# Tuning a minibinder against a nitrite/sulfite reductase ferredoxin-like domain-containing protein

The target sequence, from Negativicutes: MAGAFHFFAHEVGGYMDTKKWTEHFKRDLPVFYEATRKFYRKELEPGKYKGISGGFGCYGERGAESTMLRLRFAGGIIEQRDLQSLITLIEKHKVEMVHYTTCQSLQLHHLTETQVLSLTADPL

The starting 64-residue minibinder: QEAVFYIKYNPDEAEKNAELAKRLLEMLIAAAEEAEEAGESVEVQVSPNIRVRIDPGVRIRVID

The predicted pose of the binder on its target:
């Protein structure tokens, strides 16, 4: 898995072949970015955006002016290297709000279109 | 509702950002304790531009 994208992309788990899973996401990434652009331009309904973006861990926030990216950590475990990478991503991309929730998820809030694209495309 | 984050951190092996990571972990643990005691979410300012919010029921444990 290359770059920061593995923090944000979640599918229903269960496949042992992460290579096939990764190839699916790479094929769908242009669709996600186009939908994100339309969401911020108010050209795509929030409900339809969620249907496309949710598999990438991205959700429109209330008011449809920003988005949130959700990260999951298997078993709630954050490895030292992942912690350092997250700190780097948060500072580099100027993420405004980080929210630790009870569902073993960490959420990056109040994101702009530029931030969604730069965060998900960061090679790390 | 309760969630535990297990953060693997060995300060003896940390190289760059060791003090920042330690301060962040200490701030997160303290904020989680405050949120649990208050029964409501706690926000802490980690840097001039970054806020962290922690819900009650979140536990943070450091392991090696």
């Amino acid at each position: 898995m290359a770059g920061a994208f593995h923090f944000f992309a979640h599918e229903v788990g269960g496949y042992m072949d992460t290579k096939k899973w990764t190839e699916h996401f790479k094929r769908d990434l242009p669709v996600f970015y186009e939908a994100t652009r339309k969401f911020y331009r108010k050209e795509l309904e929030p409900g339809k955006y969620k249907g496309i973006s949710g598999g990438f861990g991205c959700y429109g926030e209330r008011g449809a002016e920003s988005t949130m990216l959700r990260l999951r950590f298997a078993g709630g475990i954050i490895e030292q290297r992942d912690l350092q990478s997250l700190i780097t991503l948060i500072e580099k991309h100027k993420v405004e709000m980080v929210h630790y929730t009870t569902c073993q998820s960490l959420q990056l809030h109040h994101l702009t279109e530029t931030q969604v694209l730069s965060l998900t495309a960061d090679p790390l | 509702q309760e969630a535990v984050f297990y953060i693997k951190y060995n300060p003896d092996e940390a190289e760059k950002n060791a003090e920042l990571a330690k301060r962040l972990l200490e701030m997160l643990i303290a904020a989680a304790e405050e949120a649990e005691e208050a029964g409501e979410s706690v926000e802490v300012q980690v840097s001039p531009n970054i806020r962290v919010r922690i819900d009650p029921g979140v536990r943070i444990r450091v392991i090696d």

The binder pairs its backbone with two stretches of the target: its first strand follows Gly76 to Gln80, and its third follows Glu96 to Tyr100. Its helix meets a target helix at Ile87, and several of its hydrophobic side chains gather around target Tyr100.

All structures and binding changes here are computed, and none is confirmed by measurement. Each variant is made from, and compared with, the incumbent, the best design so far.

## 1. I50V/D55N

Weaker or stronger: the modelled binder with I50V/D55N?

Prediction: Neither, so the incumbent stays. In the third strand, the shorter Val50 keeps target Ile90 but loses Glu91, which bonds to binder Ser47. In the following loop, Asn55 preserves aspartate's hydrogen bonds to target His99 and Tyr100, suggesting the charge is dispensable.

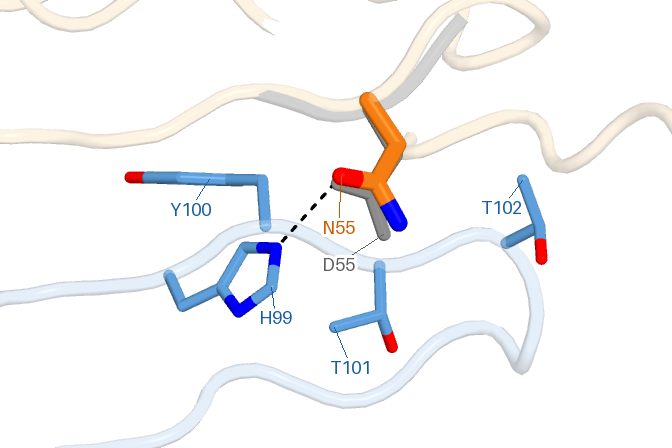
D55N, with the old side chain gray, the new one orange, and target His99, Tyr100, Thr101 and Thr102 blue. These views use one predicted model apiece and draw its polar contacts as dashes; the description keeps to bonds found in a majority of the models.

## 2. R51P/I54L

True or false: R51P/I54L weakens predicted binding.

Prediction: True, and no reliable pose emerges. The incumbent's Arg51 pairs with the backbone of target Glu96 and Val98 and forms a salt bridge with Glu96, while its Ile54 rests on target Tyr100. Proline lacks an amide hydrogen and may disrupt this strand pairing, though neither edit is tested alone.

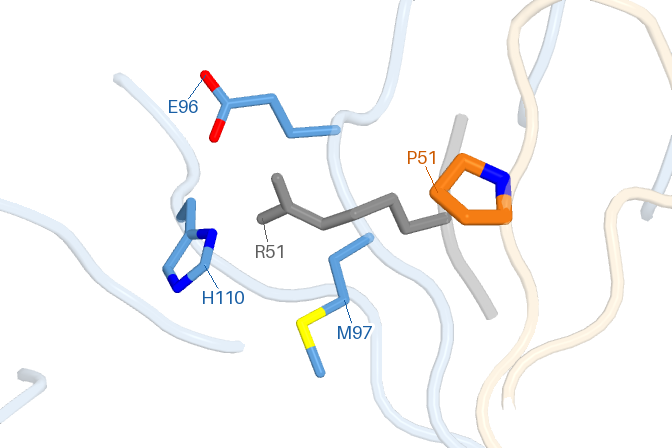
R51P beside target Glu96, Met97 and His110.

## 3. F5M/E43S

Does F5M/E43S improve computed binding?

Prediction: No, a regression, with the binder's placement uncertain. Binder Phe5 lies against target Tyr100, Gln104 and Ser105, whereas binder Glu43 only grazes target Met97. Losing the aromatic ring is a plausible but unproven cause.

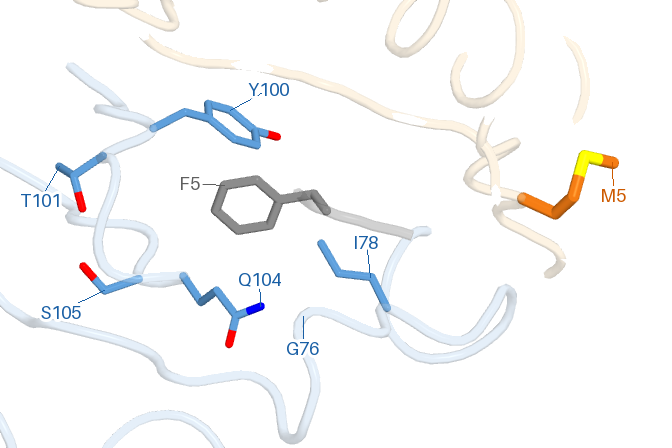
F5M, overlaid on the earlier pose, near target Tyr100, Gln104 and Ser105.

## 4. L24W

Weaker or stronger: the modelled binder with L24W?

Prediction: Stronger, making it the incumbent. Leucine at this helix position touches target Ile87. Tryptophan also reaches Ile90 and hydrogen-bonds to Glu91, so its broad ring and polar NH appear to suit this partly oily, partly charged surface.

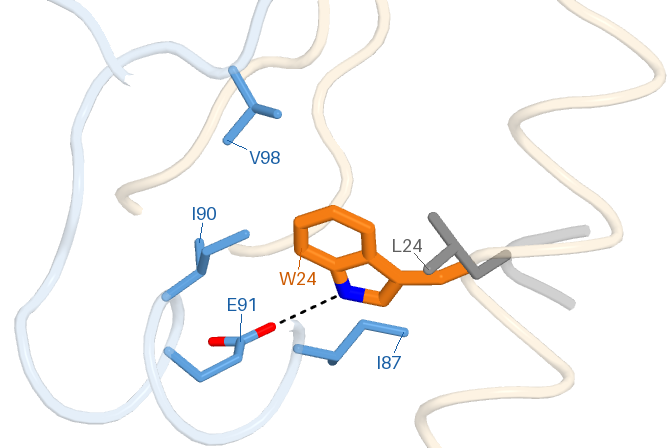
L24W with target Ile87, Ile90, Glu91 and Val98.

## 5. W24I/V58N

True or false: W24I/V58N weakens predicted binding.

Prediction: True, by a wide margin, and the pose is unresolved. Isoleucine cannot supply tryptophan's reach or its bond to target Glu91, while polar asparagine replaces a valine lying against target Tyr100 and Thr101. Either edit could contribute.

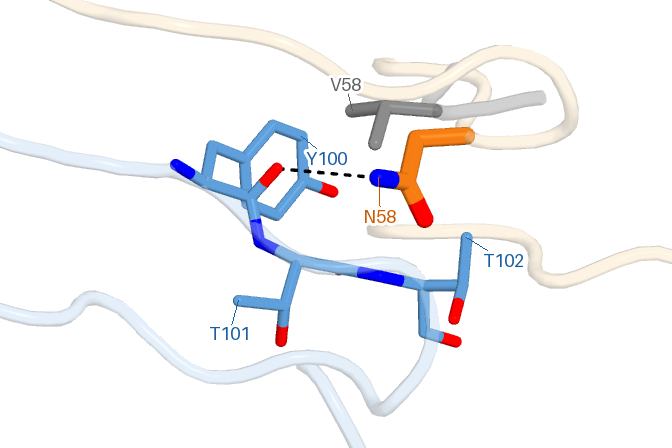
V58N near target Tyr100, Thr101 and Thr102.

## 6. K8R

Does K8R improve computed binding?

Prediction: No, it is neither better nor worse, and Lys8 stays. Arginine loses packing against target Ile77 but retains the salt bridge to Glu79 and the backbone bonds to Ile78 and Gln80. One long, positive side chain seems to stand in for another.

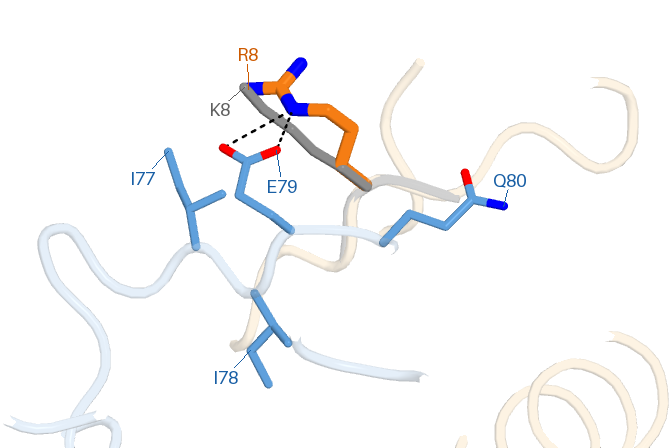
K8R alongside target Ile77, Ile78, Glu79 and Gln80.

## 7. F5N/D55L

Weaker or stronger: the modelled binder with F5N/D55L?

Prediction: Weaker, in a different pose. Binder Asn5 leaves phenylalanine's site by target Tyr100 for Phe56, Arg70, Leu71 and Arg72. Binder Leu55 loses target His99, keeps its backbone bond to Tyr100 and touches Thr101. Ring loss is again a suspect, though not isolated.

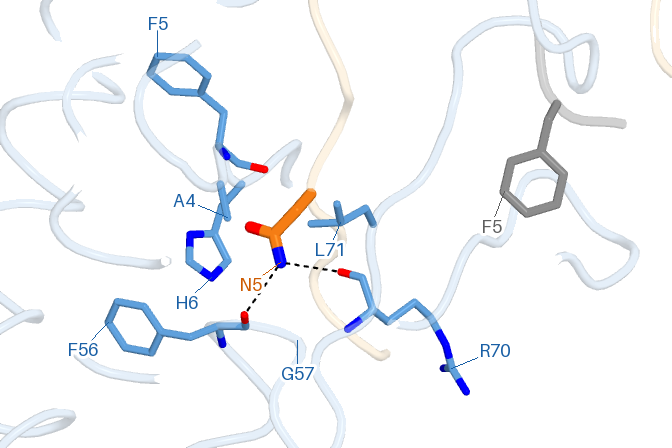
F5N, with the old binder overlaid on the new pose, near target Phe56, Arg70 and Leu71.

## 8. A3R/F5Y/E13K

True or false: A3R/F5Y/E13K weakens predicted binding.

Prediction: False; it barely shifts, and the incumbent stands. Binder Tyr5 keeps a ring against target Tyr100 and Gln104, adding hydrogen bonds to the backbone of Thr101 and Ser105 without evident net benefit. Binder position 3 still touches target Thr102, and position 13 still only brushes Gln80.

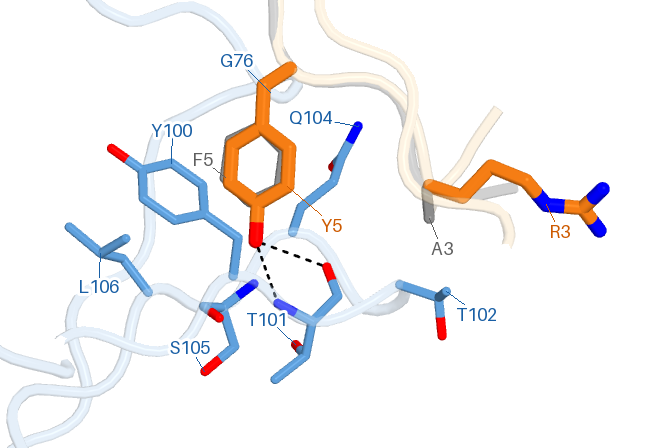
F5Y and A3R among target Tyr100, Thr101, Thr102, Gln104 and Ser105.

## 9. Y6D/D55A

Does Y6D/D55A improve computed binding?

Prediction: No, it is about level, and neither edit is kept. Binder Asp6 retains the backbone bonds to target Gly76 and Ile78. Binder Ala55 loses target His99 but still pairs with Tyr100. Both positions seem to work mainly through their backbones.

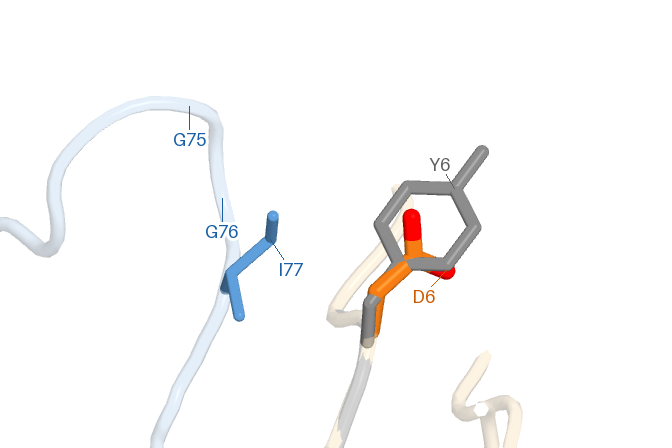
Y6D beside target Gly75, Gly76 and Ile77.

## 10. P11L/L20N

Weaker or stronger: the modelled binder with P11L/L20N?

Prediction: Neither, so the incumbent remains. Loop position 11 makes no lasting target contact either way. On the binder's helix, Asn20 trades packing against target Ile87 and Glu91 for a hydrogen bond to Glu91, and binder Arg23 gains a salt bridge there, perhaps compensating.

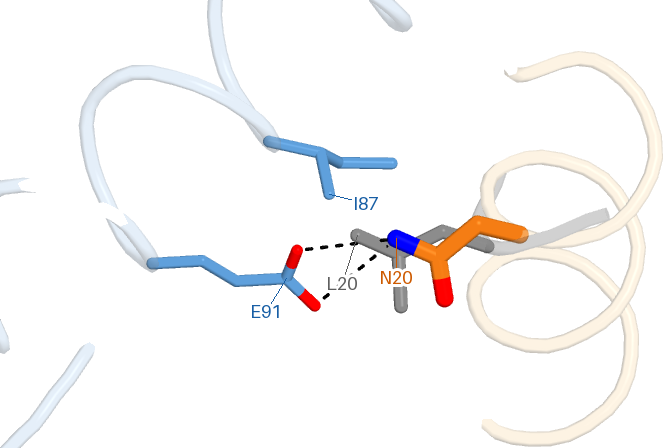
L20N with target Ile87 and Glu91.

## 11. V58T

True or false: V58T weakens predicted binding.

Prediction: False; little changes, and valine stays. Threonine, similar in shape but more polar, only skims target Tyr100, Thr101 and Thr102. Valine's closer packing on the first two appears nonessential.

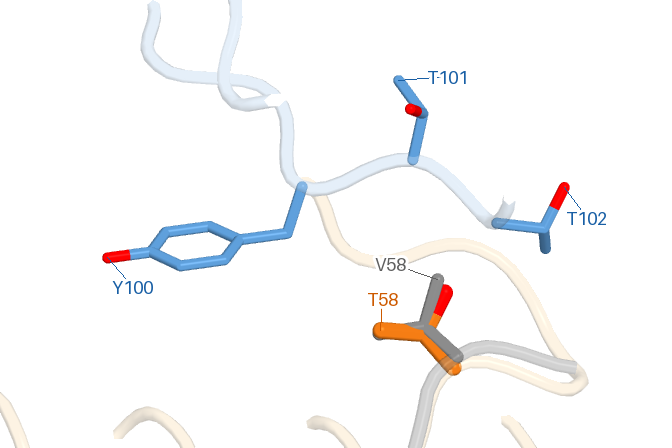
V58T beside target Tyr100, Thr101 and Thr102.

## 12. V4T/V58K

Does V4T/V58K improve computed binding?

Prediction: Yes, and both edits carry forward. Binder Thr4 keeps the backbone bond to target Gln104, and binder Lys58 still meets Tyr100 and Thr101. Elsewhere, binder Phe5 gains target Phe73 and Gly76, and binder Ala3 exchanges Thr102 for a backbone bond to Tyr100, which binder Leu28 and Val52 no longer touch. These shifts single out neither edit.

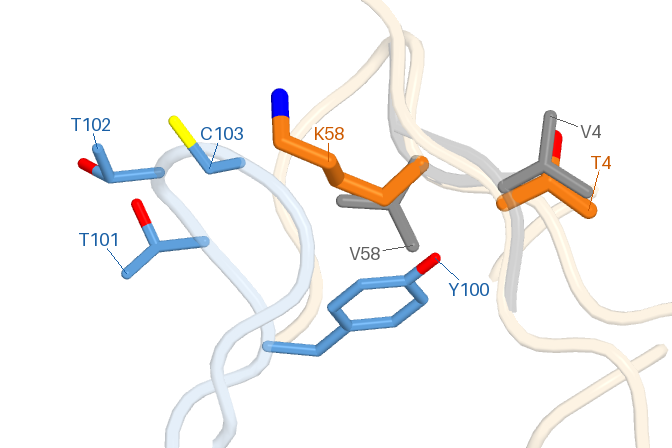
V58K and V4T with target Tyr100, Thr101, Thr102 and Cys103.

## 13. N49R

Weaker or stronger: the modelled binder with N49R?

Prediction: Much weaker. Like the asparagine, this loop arginine scarcely meets the target around Val95 and Glu96. However, the pose shifts, binder Trp24 loses target Glu91, and binder Val52 loses target Val98. The harm may therefore be indirect.

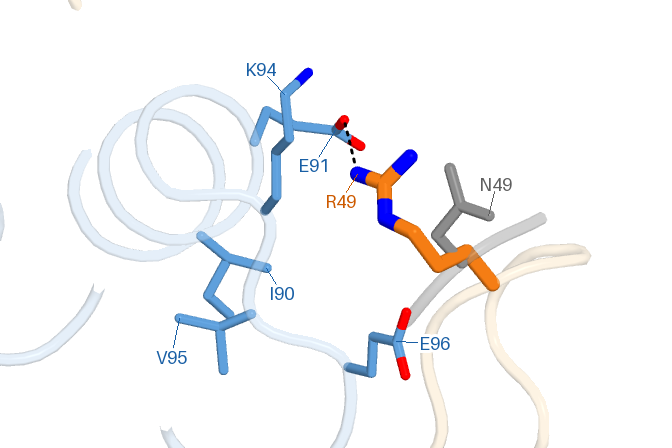
N49R near target Glu91, Lys94, Val95 and Glu96.

## 14. L28E/N49R/K58V

True or false: L28E/N49R/K58V weakens predicted binding.

Prediction: False, it strengthens, and this variant becomes the incumbent. On the binder's helix, Glu28 touches and hydrogen-bonds to target Tyr100, where leucine had no stable contact. Binder Arg49 now forms a salt bridge with target Glu91 and leans on Lys94, while binder Val58 adds target Thr102. An edit that hurts alone can evidently belong to a favorable combination.

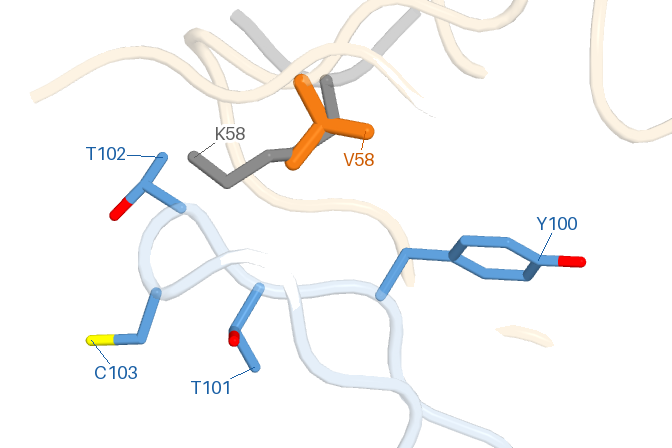
K58V with target Tyr100, Thr101, Thr102 and Cys103.

## 15. Y9L/E43K/I54T

Does Y9L/E43K/I54T improve computed binding?

Prediction: No, a large regression. The binder's smaller Leu9 and Thr54 hardly reach target Gln80 and Tyr100, respectively, and salt bridges to target Glu79 and Glu91 disappear. Binder Lys43 settles on target Met97 and binder Glu13 pairs with target Arg81, apparently without making up the loss.

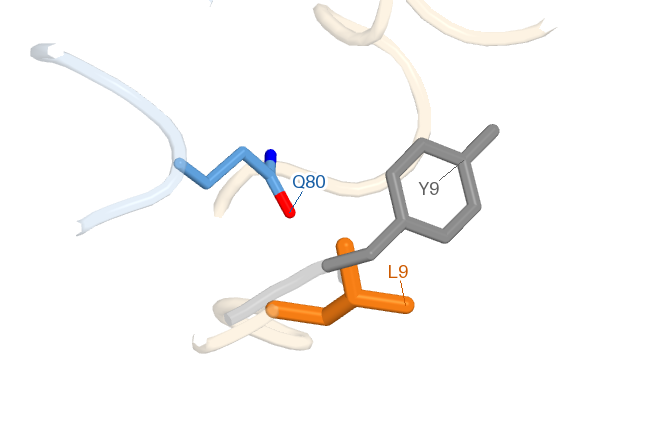
Y9L beside target Gln80.

## 16. K8Y/I50V

Weaker or stronger: the modelled binder with K8Y/I50V?

Prediction: Stronger, and both edits are kept. Binder Tyr8 gives up the salt bridge to target Glu79 but preserves backbone pairing and packing against Ile77 and Glu79. Binder Ile7 and Tyr9 gain target Leu83, while binder Val50 and Arg49 let go of target Glu91. Better packing may outweigh the lost charge pairs, though neither edit is isolated.

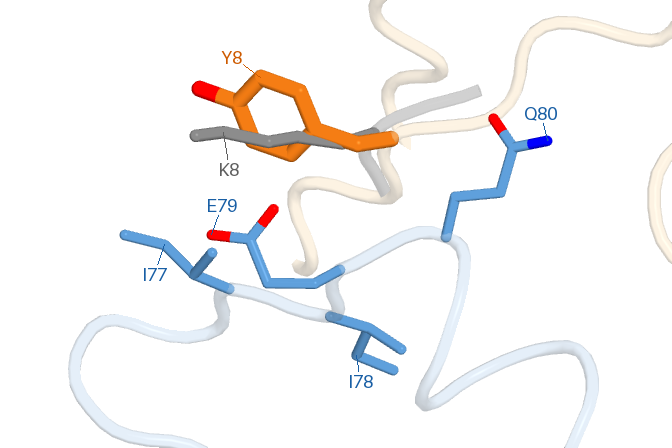
K8Y alongside target Ile77, Ile78, Glu79 and Gln80.

## 17. Y9E

True or false: Y9E weakens predicted binding.

Prediction: True, so Tyr9 stays. This loop tyrosine covers target Gln80 and Leu83, whereas glutamate merely grazes Gln80, and binder Ile7 also loses Leu83. A shorter, charged side chain probably suits that hydrophobic spot poorly.

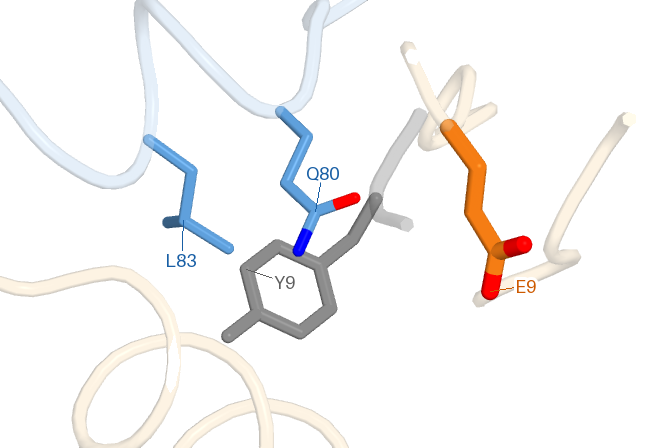
Y9E with target Gln80 and Leu83.

## What this target wants

The best design is variant 16, carrying V4T/K8Y/L24W/L28E/N49R/I50V, and it is predicted to bind far better than the start.

Its sequence: QEATFYIYYNPDEAEKNAELAKRWLEMEIAAAEEAEEAGESVEVQVSPRVRVRIDPGVRIRVID

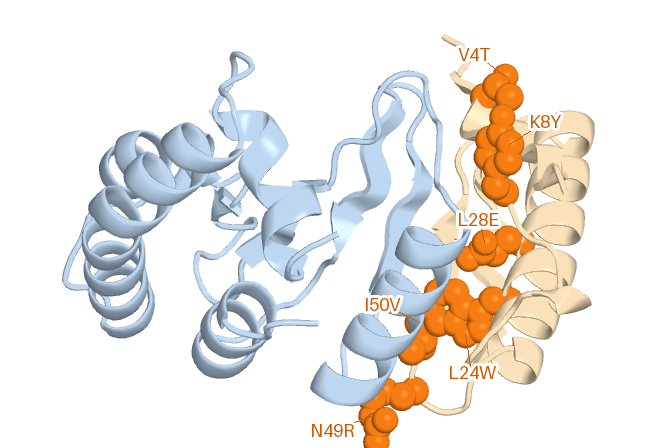
The final complex, with the target pale blue, the binder pale orange and side chains that differ from the start as orange spheres.

The predictions favor preserving backbone pairing at binder positions 6 and 8 with target Gly76 to Gln80, and at 51, 53 and 55 with target Glu96 to Tyr100. Side chains at 6 and 55 seem flexible in identity, as does the one at 58.

They also favor aromatic rings in the binder: phenylalanine or tyrosine at 5 by target Tyr100, tyrosine at 9 over Gln80 and Leu83, and tryptophan at 24 against Ile87 and Ile90. Binder Thr4, Tyr8, Glu28, Arg49 and Val50 are supported only in combination.

They argue against glutamate at 9 and against introducing Arg49 alone. Less certainly, since these edits come bundled with others, they discourage proline in the pairing strand, removing the ring at 5 or 24, and replacing the binder's hydrophobic Ile54 beside target Tyr100.